A binder for this site has to cover exposed hydrophobic side chains on a set of strands while also satisfying the polar backbone groups beside them. The target is a bacterial 3-oxoacyl-ACP reductase, possibly just one domain of it, and the binder is a nanobody. All structures and outcomes here are computed predictions, and none has been measured.

Target sequence: MKKIALITGASKGIGAATAKTLAQEGFIIILHYFQGEKEAYLVKKEIELKNGKVYLIQGDLSKEKDIKQVA

Starting nanobody: QVQLVESGGGLVQAGGSLRLSCAASGASGGLILYTWFRQAPGKEREFVAAVLSSGSGTTYLPSVKGRFTISRDNAKNTVYLQMSSLKPEDTAVYYCGGGNPSGPLGIGNFQYWGQGTQVTVSS

Structure prediction before any mutation:
Amino acid sequence: MKKIALITGASKGIGAATAKTLAQEGFIIILHYFQGEKEAYLVKKEIELKNGKVYLIQGDLSKEKDIKQVA
Amino acid sequence: QVQLVESGGGLVQAGGSLRLSCAASGASGGLILYTWFRQAPGKEREFVAAVLSSGSGTTYLPSVKGRFTISRDNAKNTVYLQMSSLKPEDTAVYYCGGGNPSGPLGIGNFQYWGQGTQVTVSS
């Protein structure tokens, strides 16, 4: 069954790698970034080249309810 | 636990408009992202739109961008999907979903889904 993953701060590093891996496993990816729009777009393009589904969302998660910032 | 209840679906002529609502109740304050998905008969579930809980960040399926608007009313704890310029291919059951990152890598699953509301667009 299709699963949906939200991955925050995912324009680079482990988040980007995780997004790519889960997309290959059939997850629909909601890929969040705050800054690094060009890097996030490159991750999206890479996922789509392998027929993955991904949608970018930009935002400052420190302004979202009940979200604790990473120390 | 969070409950999500969709409403506002119905039958509408092509070119028409509908507004879907998704009322969140329970411990919904932990959700950071709300989504709409849709599923037409015999088709796979398709992403439509998402909004951050603050209402500031949105993203859309390209085929609905410019026609659909997702929004959130924090006071009513309700997410909306305003649909305009509707086409027969928009016919589907529309599902509201909610998610929250729960792990140290900021990865979350969408574990909360509504029961769906039918939208039928006739030509």

Numbering runs sequentially along each chain and follows no antibody scheme. Every edit is to the binder, and each round is made on and compared with the incumbent, the best design so far.

Round 1 changes I to R at position 32, T to L at 59 and L to K at 105. I32 rests on target L61 and E64, T59 hydrogen-bonds to the backbone of target L56, and L105 meets target I14. Predicted affinity is lower. The pose shifts, R32 moves to target I67 and K105 only grazes the target. L59 adds contact with target Y55 but lacks a hydroxyl, so the lost hydrogen bond is one plausible cost.

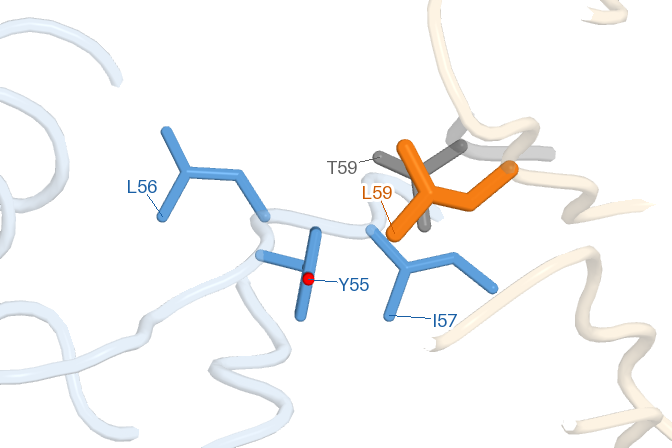
T to L at position 59 beside target Y55, L56 and I57, with the old side chain gray, the new one orange and target residues blue. Throughout, dashed lines are the polar contacts of just the one model drawn; some don't hold up in repeat predictions, and the text doesn't count them.

Round 2 tries I to L at position 32, A to F at 50 and S to Y at 56. I32 lies against target L61 and E64, while A50 and S56 skim target I57 and E64 respectively. Predicted binding is far weaker, and the complex cannot be placed reliably. Two rings replacing small residues may crowd CDR2, though no contacts are available to confirm it.

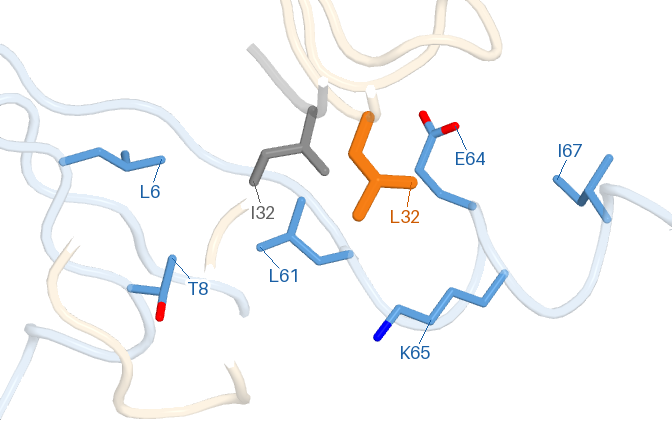
I to L at position 32, with target L61, E64 and I67.

Round 3 brings L to N at position 52, S to H at 54, P to F at 101 and G to Y at 106. L52 covers target I57, L61 and E64, and S54 hydrogen-bonds to that glutamate. P101 meets target L6 and T8, and G106 pairs backbones with T8. The variant scores below the incumbent. N52 bonds to target E64 but abandons the hydrophobic pair, while H54 and Y106 lose their predecessors' hydrogen bonds. CDR3 also releases target I14 and T18, so the cost may be spread over both loops.

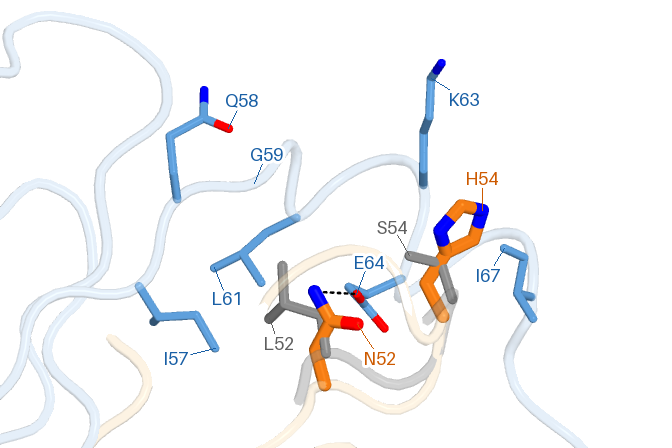
L to N at position 52 and S to H at 54, near target I57, L61 and E64.

Round 4 combines G to W at position 29, S to K at 54, T to L at 59 and N to V at 109. G29 has no steady partner, S54 bonds to target E64, T59 bonds to target L56, and N109 brushes target I4 and F27. The predicted effect is negative. W29 reaches target K68 and A71, and V109 settles on target F27, but the side-chain hydrogen bonds from positions 54 and 59 vanish. The added packing apparently does not repay them.

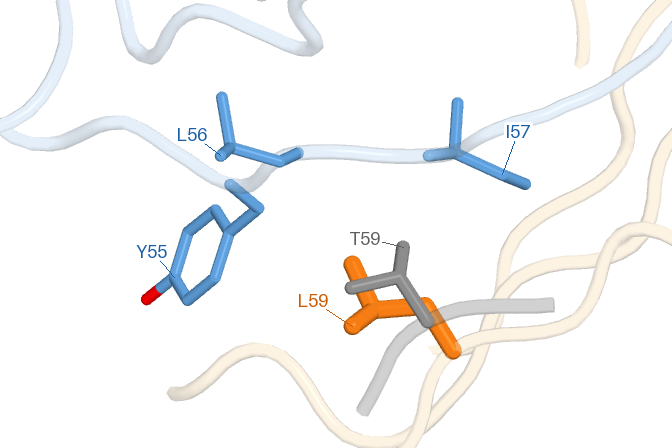
T to L at position 59, alongside target Y55, L56 and I57.

Round 5 makes S to N at position 54, G to I at 99 and P to L at 101. S54 bonds to target E64, G99 holds nothing steadily, and P101 sits on target L6 and T8. Predicted affinity is higher, and all three edits carry forward. N54 still bonds to target E64 and adds the backbone of target D60, while I99 covers target L6 and L101 keeps target T8. The longer reach of the amide and the new hydrophobic cover could both contribute.

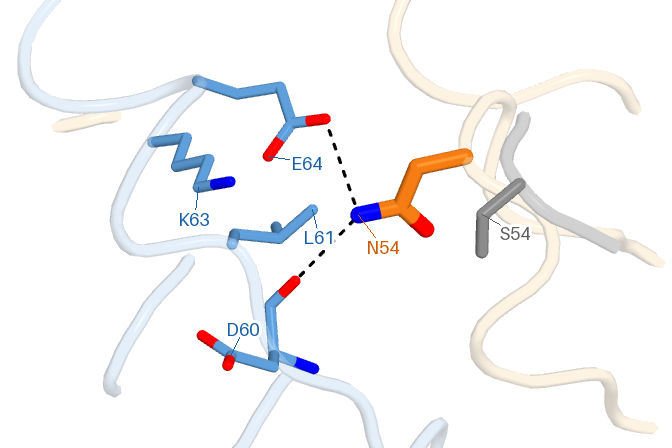
S to N at position 54, with target D60 and E64.

Round 6 swaps T to P at position 58, L to E at 101, G to A at 106 and G to R at 108. T58 grazes target I57, L101 touches target T8, and the glycines pair with the backbones of target T8 and L6. Predicted binding is weaker. The pose moves, E101 turns to target K68, both backbone pairings go, and binder I107 leaves target I7 and T18. This stretch of CDR3 may need glycine to lie close against the strand.

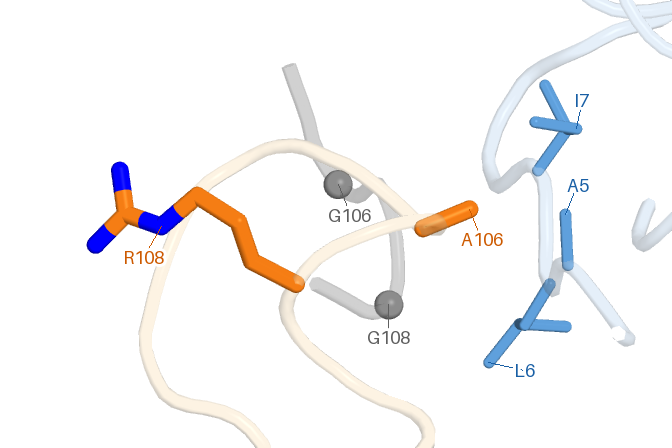
G to A at position 106 and G to R at 108 near target A5, L6 and I7, with the old binder overlaid on the new pose.

Round 7 tests I to A at position 32, N to D at 54 and Q to I at 111. I32 now contacts target L6, N54 bonds to target D60 and E64, and Q111 bonds to the backbone of target I4. This design scores below the incumbent. A32 withdraws, I111 keeps only packing, and D54 has no stable contact. Aspartate cannot donate as the amide does, and the two target carboxylates probably repel it.

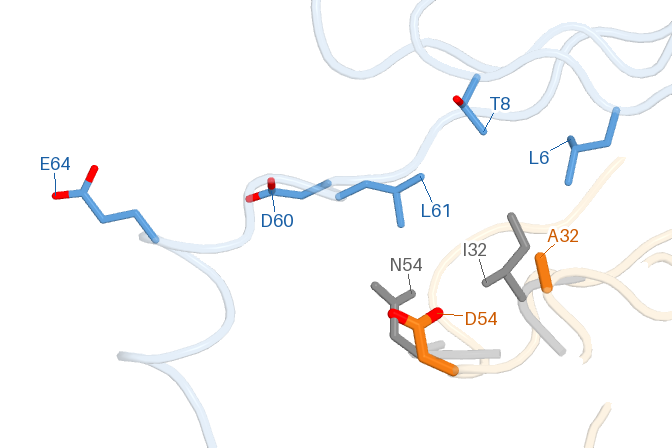
N to D at position 54 and I to A at 32, with target L6, D60 and E64.

Round 8 introduces I to L at position 32, S to N at 56, T to L at 59 and F to L at 110. I32 meets target L6, S56 skims target Q58 through D60, T59 bonds to target L56, and F110 has no lasting contact. Predicted affinity is much lower. L32 moves to target L61, and L110 pairs with the backbone of target I4 as binder W113 leaves that residue. The threonine's bond is missing again, although the contacts do not explain so large a drop.

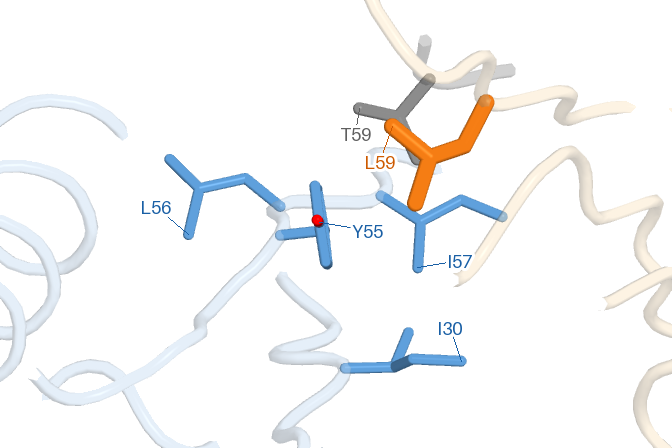
T to L at position 59, with target I30, Y55, L56 and I57.

Round 9 changes G to T at position 57, T to I at 58 and L to I at 101. G57 and T58 lightly touch target I57, and L101 rests on target T8. The predicted effect is strongly negative. T57 bonds to the backbone of target Q58 and I101 adds target L6, yet binder N54 loses target D60, L52 loses target G59 and F47 loses target I30. A side chain at 57 may displace neighbouring contacts that matter more.

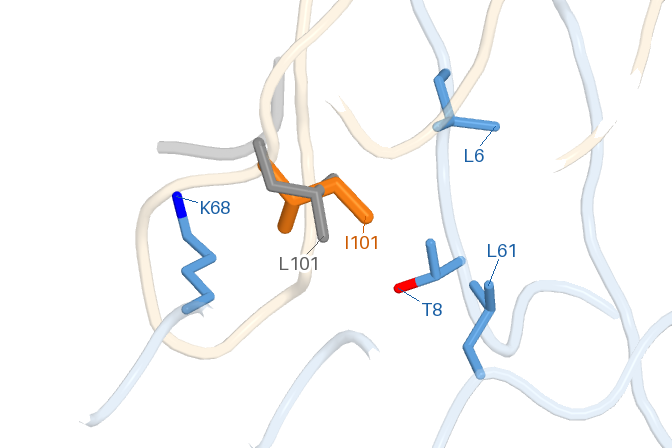
L to I at position 101, near target L6 and T8.

Round 10 tries T to I at position 59, L to F at 105 and G to V at 108. T59 bonds to target L56, L105 brushes target T8 and I14, and G108 pairs with target L6. The result scores below the incumbent. F105 engages target I14, but I59 cannot make the hydroxyl's bond, V108 detaches, and binder G106 loses its bonds to target T8. Branching at 108 plausibly disturbs the backbone pairing.

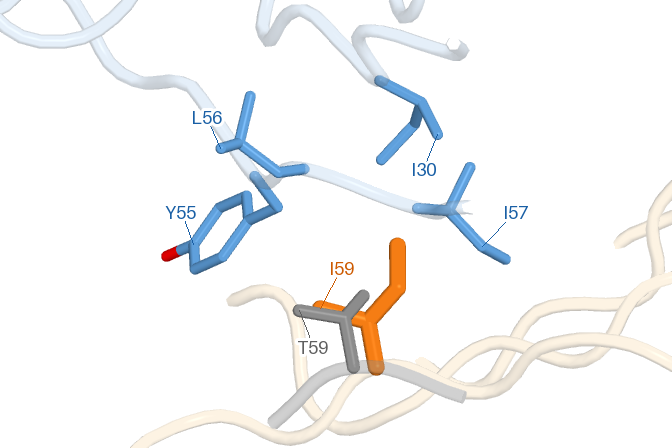
T to I at position 59, beside target Y55, L56 and I57.

Round 11 makes L to E at position 52, T to R at 59 and I to S at 99. L52 covers target I57, G59 and L61, T59 bonds to target L56, and I99 covers target L6. Predicted binding is much weaker, with no dependable binding mode. Putting charged or polar groups on these largely hydrophobic patches is the likely problem.

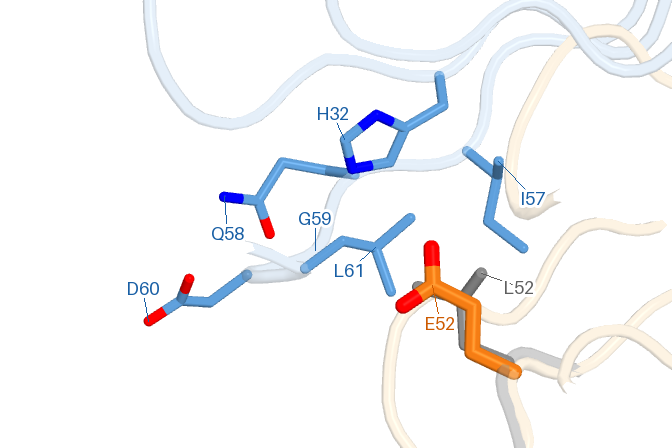
L to E at position 52, overlaid on the incumbent's pose near target I57, G59 and L61.

Round 12 combines T to L at position 58, T to Y at 59, I to V at 107 and Q to I at 111. T58 grazes target I57, T59 and Q111 bond to the backbones of target L56 and I4, and I107 lies on target I7 and T18. Predicted affinity is lower. Both bonds disappear, Y59 meets only target Y55, and V107 makes just glancing contact, suggesting that valine is too short here.

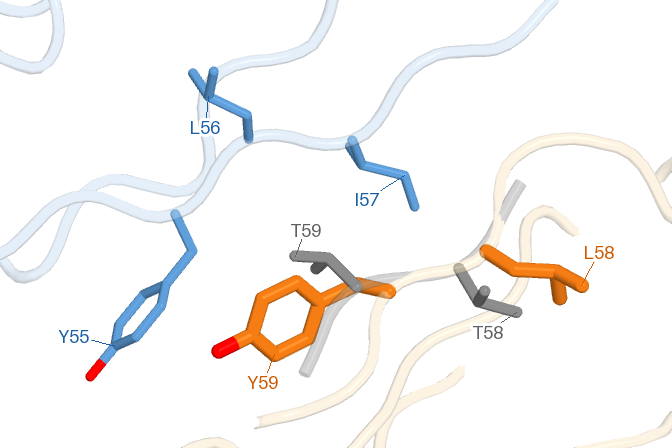
T to Y at position 59 and T to L at 58, with target Y55, L56 and I57.

Round 13 brings A to I at position 50, L to Y at 52 and N to Q at 100. A50 skims target I57, L52 covers target I57, G59 and L61, and N100 has no steady partner. The predicted effect is negative. I50 presses on target I57, and Y52 adds target H32 and a bond to the backbone of target Q58. However, the pose shifts and binder L33 and F47 leave target I30, so the extra bulk may pry them away.

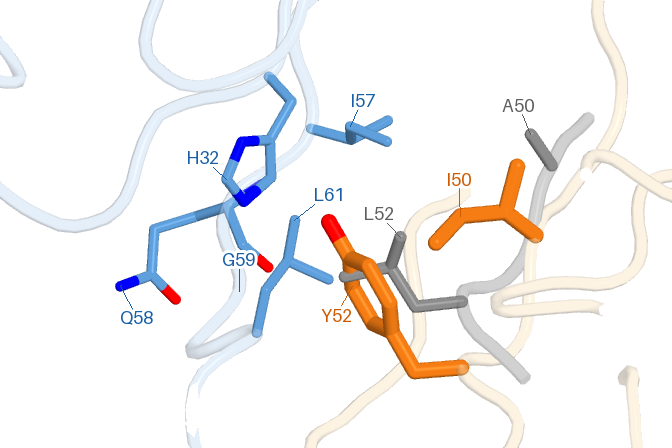
L to Y at position 52 and A to I at 50, near target H32, I57 and Q58.

Round 14 tests I to A at position 32, S to G at 53, N to I at 109 and Q to T at 111. I32 touches target L6, S53 and N109 lack stable contacts, and Q111 bonds to target I4. Predicted binding is stronger, and all four edits join the incumbent. I109 covers target A5 and F27, binder L52 gains target H32, and L101 picks up target L6. A32, G53 and T111 touch little or nothing. The new hydrophobic contact at 109 is an appealing explanation, but no variant isolates it.

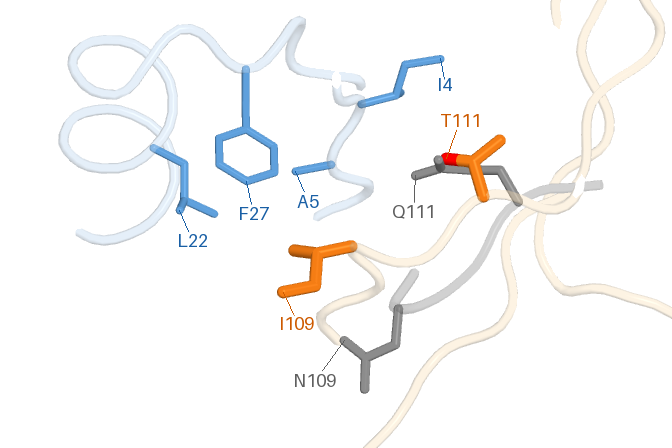
N to I at position 109 and Q to T at 111, with target I4, A5 and F27.

Round 15 swaps G to F at position 57, T to V at 58, I to V at 109 and T to P at 111. G57 and T58 brush target I57, I109 covers target A5 and F27, and T111 grazes target I4. The variant scores far below the incumbent. V109 keeps both partners, and F57 spreads from target I57 to E64, but the pose changes and binder N54 and S56 lose the backbone of target D60. As with threonine, filling position 57 seems to unseat CDR2.

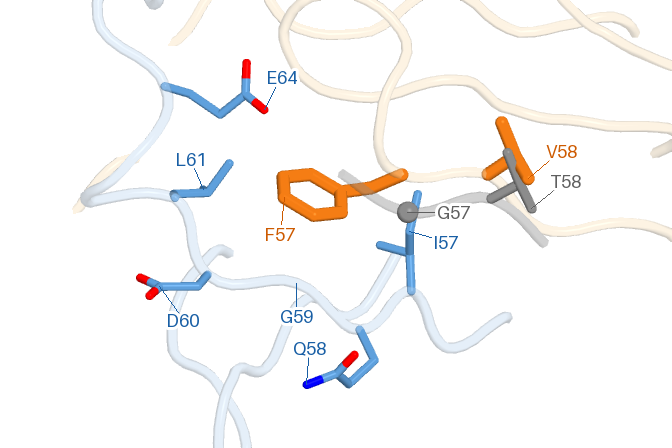
G to F at position 57 and T to V at 58, along target I57 through L61 and E64.

Round 16 introduces G to H at position 57, T to L at 59 and I to S at 107. G57 skims target I57 and Q58, T59 bonds to target L56, and I107 rests on target I7 and T18. Predicted affinity falls sharply, and no trustworthy complex emerges. Crowding at 57, the missing hydroxyl at 59 and lost hydrophobic bulk at 107 could each play a part.

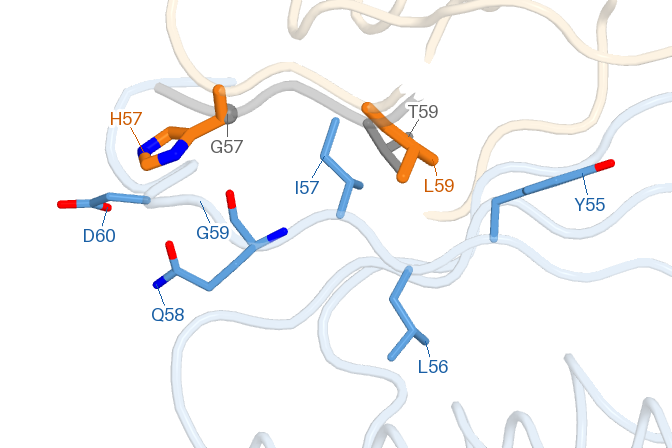
T to L at position 59 and G to H at 57, beside target Y55 through D60.

Round 17 changes A to N at position 32, L to P at 33, A to T at 50 and V to S at 51. A32 grazes target L6, L33 sits on target I30, and A50 and V51 lightly touch target I57. The predicted effect is large and negative. In a shifted pose, P33 meets target L6 and T50 meets target I57, while binder F37, I99 and I109 lose target I28, I4 and A5 respectively. Proline and a polar residue at the usually buried position 51 may distort the loop bases.

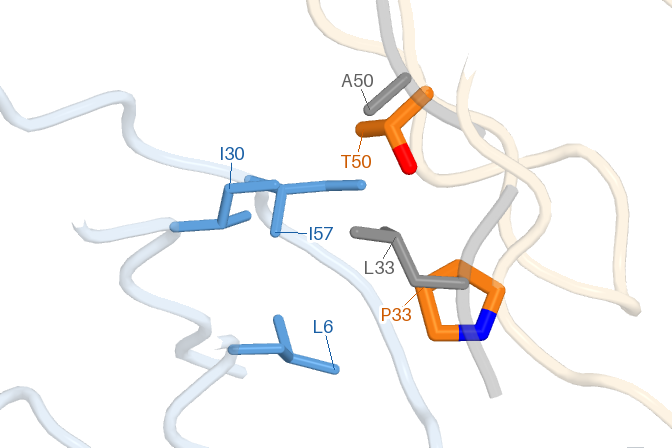
L to P at position 33 and A to T at 50, with target L6, I30 and I57.

Round 18 tries G to D at position 30, L to G at 52, L to D at 105 and T to P at 111. L52 spans target H32, I57, G59 and L61, whereas G30 has no steady contact and L105 and T111 only brush target T8 and I4. Predicted binding is far weaker. G52 retains a mere touch of target I57, the other new residues hold nothing, and the pose slips. Emptying the leucine's site is the most evident cost.

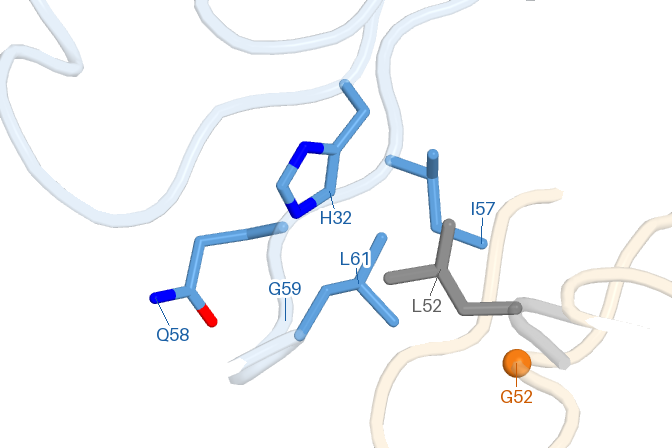
L to G at position 52, near target H32, I57, G59 and L61.

The best design overall comes from round 14 and carries the edits of round 5 as well. It scores above the start, and its predicted interface is moderately confident.

Final sequence: QVQLVESGGGLVQAGGSLRLSCAASGASGGLALYTWFRQAPGKEREFVAAVLGNGSGTTYLPSVKGRFTISRDNAKNTVYLQMSSLKPEDTAVYYCGGINLSGPLGIGIFTYWGQGTQVTVSS

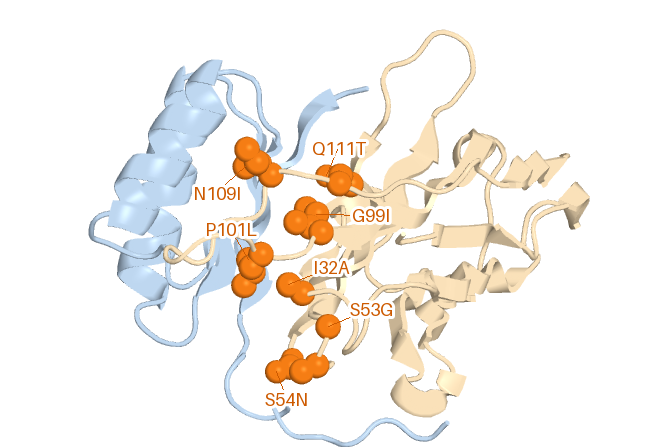
The final complex, with the target pale blue, the binder pale orange and side chains that differ from the start as orange spheres.

For this target, the predictions favor hydrophobic cover held in place by hydrogen bonds to the backbone. In the binder's CDR3, that means aliphatic residues at 99 and 101 over target I4, L6 and T8, isoleucine at 107 against target I7 and T18, and isoleucine at 109 on target A5 and F27. Glycines at 106 and 108 let the loop pair with the target strand. CDR2 does best with leucine at 52, glycine at 57, asparagine at 54 and serine at 56 for the backbone of target D60, and threonine at 59 for that of target L56. Binder L33, F37, F47 and W113 complete the cover over target I4, I28, I30 and Y55.

The predictions disfavor side chains at binder positions 57, 106 and 108, added bulk at 50, an acid at 54, polar or truncated residues at 52, 99 and 107, and any of the tested replacements for T59. Because edits always come in groups, these preferences remain inferences. New contacts often accompany weaker predicted binding, so each is best judged together with the contacts it displaces.